Substitutions in a minibinder against a serine hydrolase domain-containing protein

The target was a serine hydrolase domain-containing protein from leotiomyceta.

Target sequence: MRFLCLHGKGTSAAIFKTQTATFRYKLDDSITFEFVDGLFPSEPAPDVSYFYAPPYYAWWEGNNTPASVRTSHTWLLSKLARDGPYDGVLLFSQGCSVIASFLLYHQATNPTSPPPFKVAIFICGGIPLPILEDLGANVSQKAHDWDQKTRVLLREKNTDAVAILSAGHDRWGSSAKDDTAEKAESNDPGAIMNNPHDVFGLDTTQFSEQSKIQIPTVHIYGAKDPRRPASLQLACLCRAEVRKTYDHGGGHDIPRRKDISEAIAELVGWSVKMAEGDEGI

Starting binder sequence: MLEKVIELLEIVRAQTEFIAEQIEFIEEIAESGKASPKELLEEVEYLAQQIEIKGKTVQKVIDELK

All structures and binding effects described here were predicted by computation, and none was measured experimentally.

(1) The first substitution was E21→K, in helix 1 of the starting design, which served as the initial parent. Binder E21 hydrogen-bonded to the backbone of target K258. The binder bearing lysine was predicted to underperform the parent by a wide margin and was discarded. No reliable pose emerged, possibly because a positive charge was unwelcome near target R256 and K258.

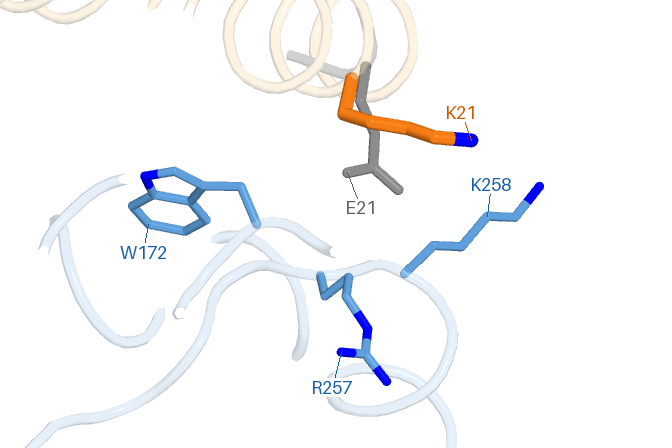
E21→K laid onto the parent's pose, with the old side chain gray, the new one orange, and target W172, R257 and K258 blue. In every panel, a dashed line is a polar contact in that particular model; the text goes by what most predictions agree on, which may be fewer bonds.

(2) E43→L replaced a helix 2 glutamate that formed a salt bridge with target R256. With leucine in place, predicted binding was far weaker, and the parent was kept. The variant could not be placed with confidence, suggesting that this parent relied on the charge pairing.

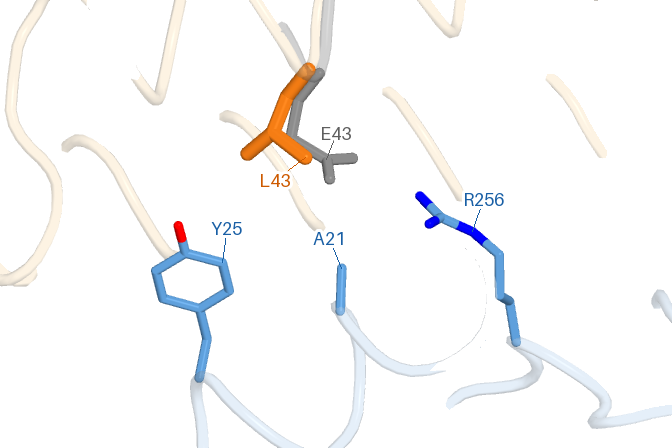
E43→L laid onto the parent's pose, with target A21, Y25 and R256.

(3) E21→R returned to the binder glutamate that bonded to the target's K258 backbone. Given arginine, the variant was expected to fall far short of the parent and was dropped. Its pose was also uncertain. The two basic replacements pointed to charge repulsion, although loss of the hydrogen bond could equally explain both.

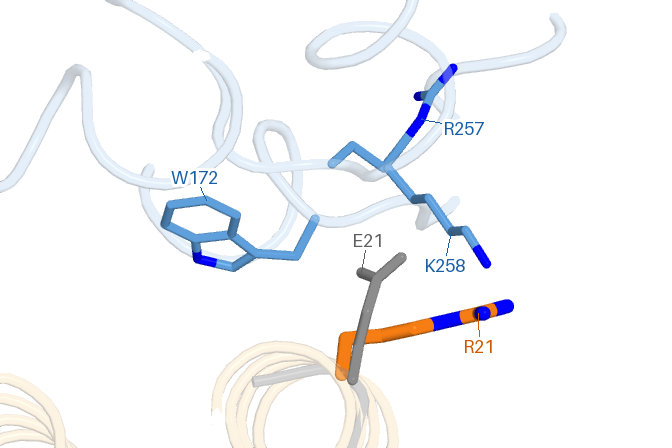
E21→R laid onto the parent's pose, with target W172, R257 and K258.

(4) F25→D altered a helix 1 residue whose ring rested on target A21, T22 and Y25. Against the parent, modelled binding was far weaker, and phenylalanine was retained. No dependable complex was obtained. A short, charged side chain probably could not cover this helical patch and would be costly to shield from water.

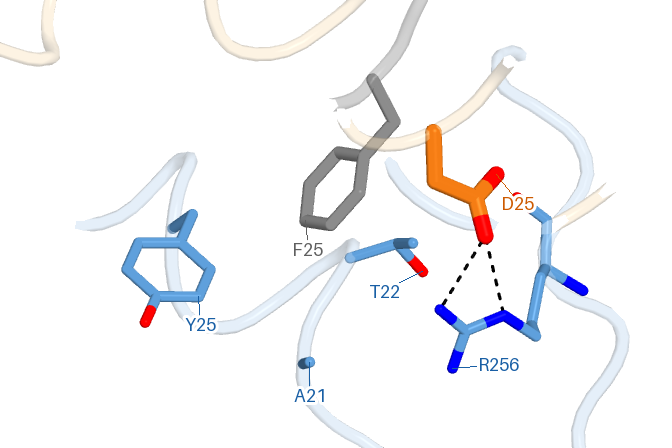
F25→D with target A21, T22, Y25 and R256.

(5) F25→K/I29→L/A35→M changed two helix 1 residues and one in the following loop. All had touched target Y25, and binder F25 also met target A21 and T22. This binder was predicted to perform far below the parent and was set aside. Its binding mode was unresolved. Losing the aromatic ring would fit variant 4, but the individual effects could not be separated.

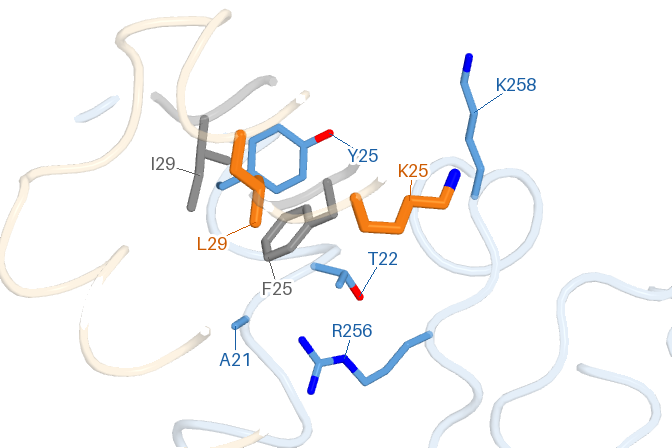
F25→K and I29→L with target A21, T22, Y25, R256 and K258.

(6) I11→L exchanged a helix 1 residue lying against target L165 for its isomer. With leucine there, computed binding was stronger, and the variant became the parent. Binder L11 only grazed target I164 and L165, while binder E39 gained a salt bridge with target K17. A subtle adjustment across the interface may have helped, since the local contacts did not explain the gain.

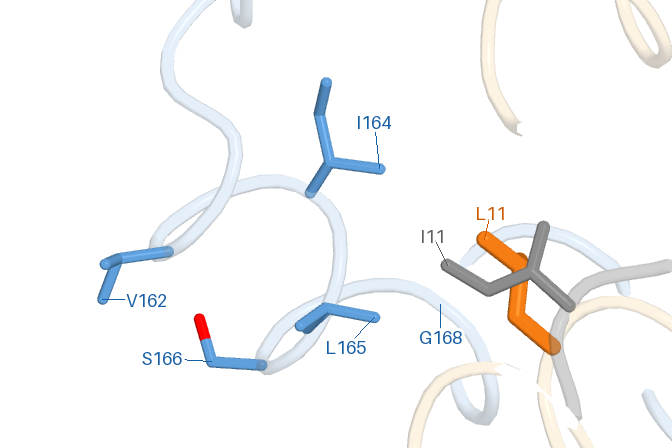
I11→L with target V162, I164, L165, S166 and G168.

(7) E27→I replaced a helix 1 glutamate that had no persistent target contact. The variant was expected to surpass the parent and was carried forward. The isoleucine likewise made no lasting contact, but binder F18 now leaned on target R256. The benefit was presumably indirect, perhaps arising from altered helix packing or the removal of a charge.

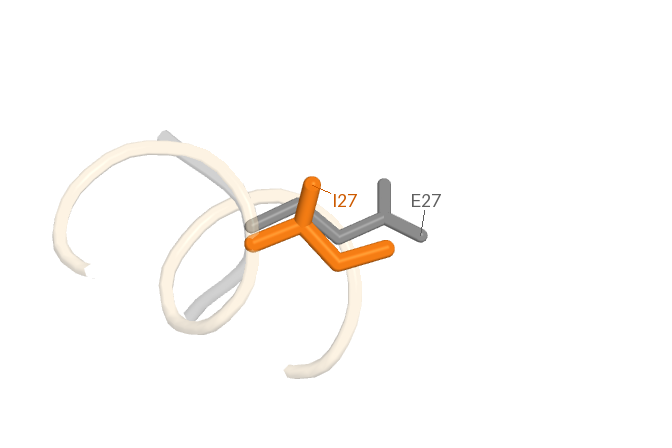
E27→I, with no target residue close enough to be drawn.

(8) E39→L changed a helix 2 residue that formed a salt bridge with target K17 and a hydrogen bond with target Y25. Relative to the parent, predicted binding was much weaker, so glutamate stayed. No convincing pose was found, plausibly because leucine could supply neither polar interaction.

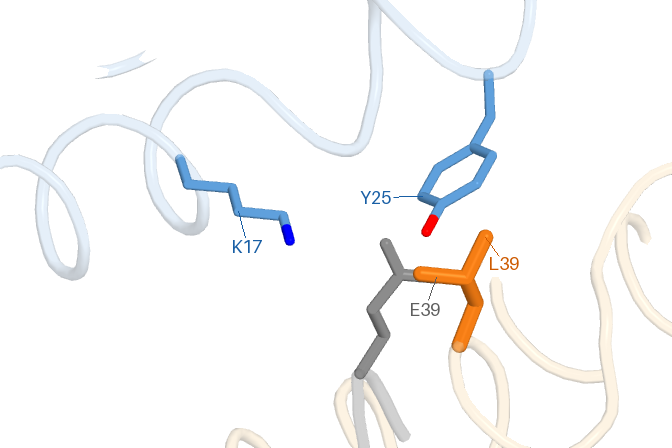
E39→L with target K17 and Y25.

(9) L11→I/F18→R/Q50→L involved both helices. In the parent, binder L11 touched target V162 and L165, binder F18 touched target G168, H169 and R256, and binder Q50 touched target F51. The binder bearing all three was predicted to outperform the parent greatly and replaced it. The pose shifted, bringing binder I11 onto target Y50, while binder L50 lay against target F51. Binder R18 packed against target F51 and R256 and hydrogen-bonded to target Y52. Elsewhere, binder Q15 engaged target F51 and the Y50 backbone, and binder E28 paired with target K26. Binder K34 lost its contacts with target Y25, and binder E39 lost its hydrogen bond to that residue. Better coverage of the target's aromatic Y50–Y52 stretch probably outweighed these losses, though no single substitution could be credited.

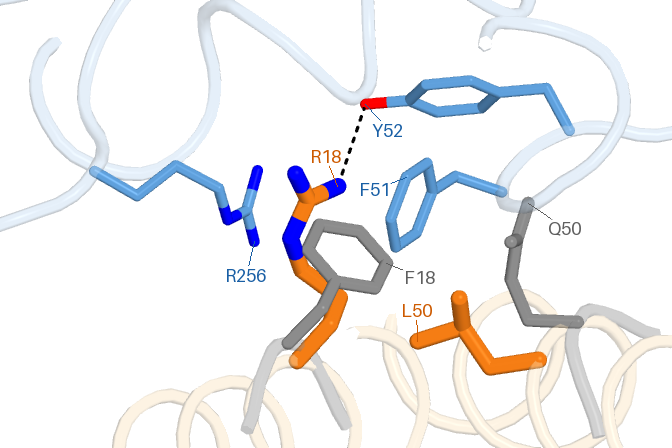
F18→R and Q50→L with target F51, Y52 and R256, the earlier binder laid onto the variant's pose.

(10) M1→S altered the binder's N-terminal residue, which had no stable contact with the target. With serine in place, modelled binding was about the same, and the parent was retained. Serine made no stable contact either, consistent with a position outside the interface.

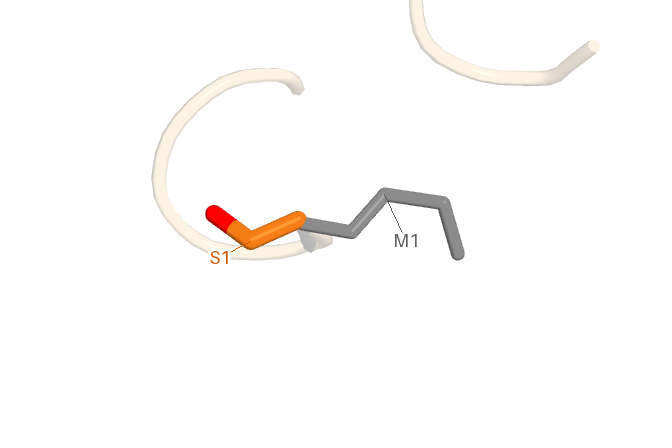
M1→S, the parent laid onto the variant's pose, with no target residue near enough to draw.

(11) L50→H replaced the helix 2 leucine that lay against target F51. Given histidine, the variant was expected to bind far less well than the parent and was not kept. In a shifted pose, histidine still touched target F51 and added packing and a hydrogen bond with target W172. Binder I11 and Q15 left target Y50 and F51 for the region around target L165 and H169. The new contacts apparently did not compensate for helix 1 loosening its hold on the aromatic stretch.

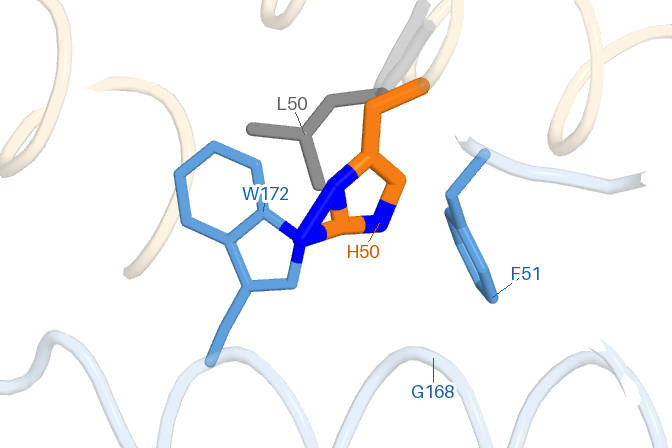
L50→H with target F51, G168 and W172, the parent laid onto the variant's pose.

(12) I29→M changed a helix 1 residue that rested on target Y25. Compared with the parent, predicted binding was equivalent, and isoleucine was kept. Methionine met the same tyrosine, suggesting that either hydrophobic shape could serve.

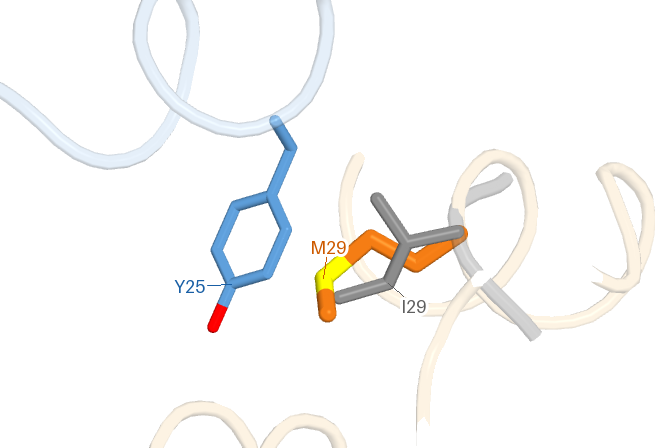
I29→M with target Y25.

(13) Q15→F replaced the helix 1 glutamine that hydrogen-bonded to the target's Y50 backbone and touched target F51. The binder bearing phenylalanine was predicted to underperform the parent severely and was discarded. The ring contacted target Y50, F51 and L165, but the pose moved. Binder R18 and Y46 lost their hydrogen bonds to target Y52 and the F51 backbone, respectively. Binder E17 gained a hydrogen bond to target H169, and binder E43 traded target Y25 for a salt bridge with target R256. Glutamine's backbone bond, which a phenyl ring cannot make, had probably helped hold the interface in register.

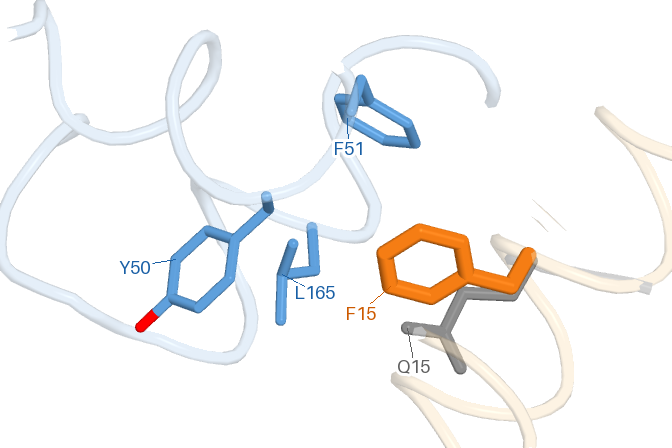
Q15→F with target Y50, F51 and L165, the parent laid onto the variant's pose.

(14) E39→D shortened a helix 2 side chain that, in this parent, packed against target Y25. With aspartate in place, computed binding was essentially unchanged, and the parent stood. Aspartate made no sustained target contact. The contrast with variant 8 could reflect the preserved charge or a smaller role for this position after the pose shifted in variant 9.

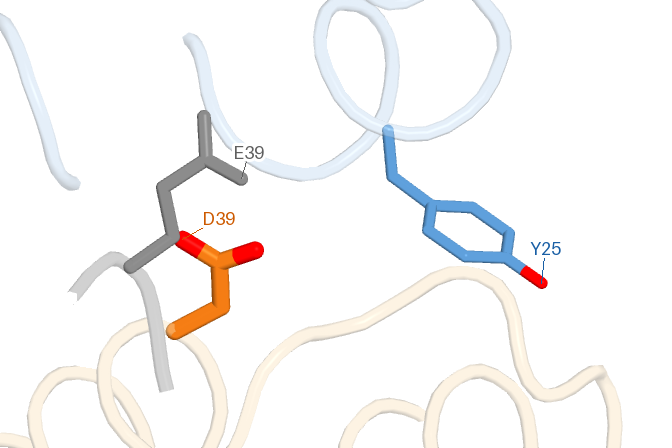
E39→D with target Y25.

(15) R18→I replaced the helix 1 arginine that touched target F51 and R256 and hydrogen-bonded to target Y52. The variant was expected to fall short of the parent, so arginine remained. Isoleucine kept only the contact with target F51, presumably lacking the reach and polar tip needed for the others.

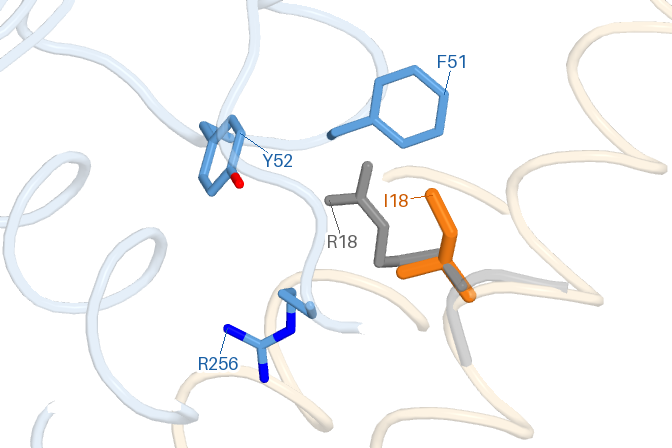
R18→I with target F51, Y52 and R256.

(16) A20→E added a charge at a helix 1 position with no regular target contact. Against the parent, predicted binding was comparable, and alanine was retained. Glutamate found no consistent partner on the target, probably because it faced solvent.

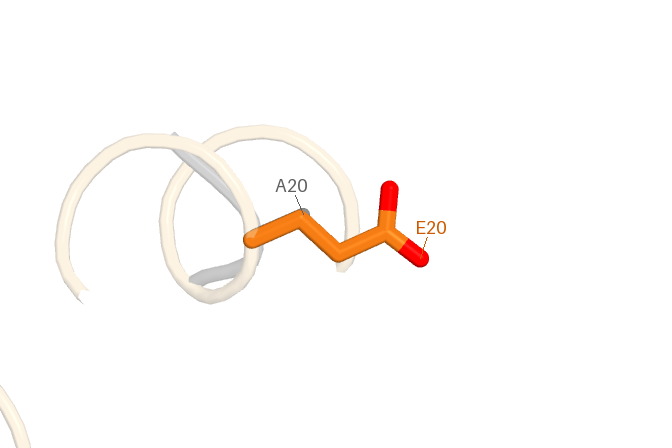
A20→E, with no target residue close enough to be drawn.

The best design overall was variant 9, which was predicted to bind far more strongly than the starting binder. Because position 11 had returned to isoleucine, it differed from the start only by F18→R/E27→I/Q50→L.

Final binder sequence: MLEKVIELLEIVRAQTERIAEQIEFIIEIAESGKASPKELLEEVEYLAQLIEIKGKTVQKVIDELK

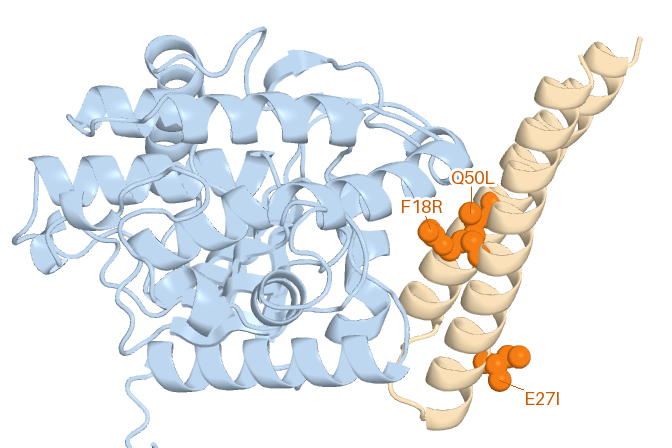
The final complex, with the target pale blue, the binder pale orange, and side chains that differ from the start as orange spheres.

The predictions favored a binder that covered the target's Y50–Y52 stretch with both nonpolar packing and hydrogen bonds. Binder I11, A14, L50 and I53 supplied the nonpolar surface. Binder Q15, Y46 and Q49 bonded to the target backbone at Y50, F51 and A53, respectively, while the long binder R18 reached target Y52. On the target's A21, T22 and Y25 patch, they favored an aromatic residue at binder position 25, supported by isoleucine or methionine at 29. The target's basic residues took polar or acidic partners, with binder Q22, E28 and E42 meeting target R256, K26 and K17, respectively. Isoleucine was preferred to glutamate at binder position 27, apparently for indirect reasons.

Within the binder, the predictions disfavored phenylalanine at 15, histidine at 50 and, less sharply, isoleucine at 18. In the earlier pose they also disfavored basic residues at 21, aspartate at 25, and leucine at 39 or 43. Added contacts around target L165, H169 and W172 did not improve predicted binding when they came at the expense of hydrogen bonds to the aromatic stretch.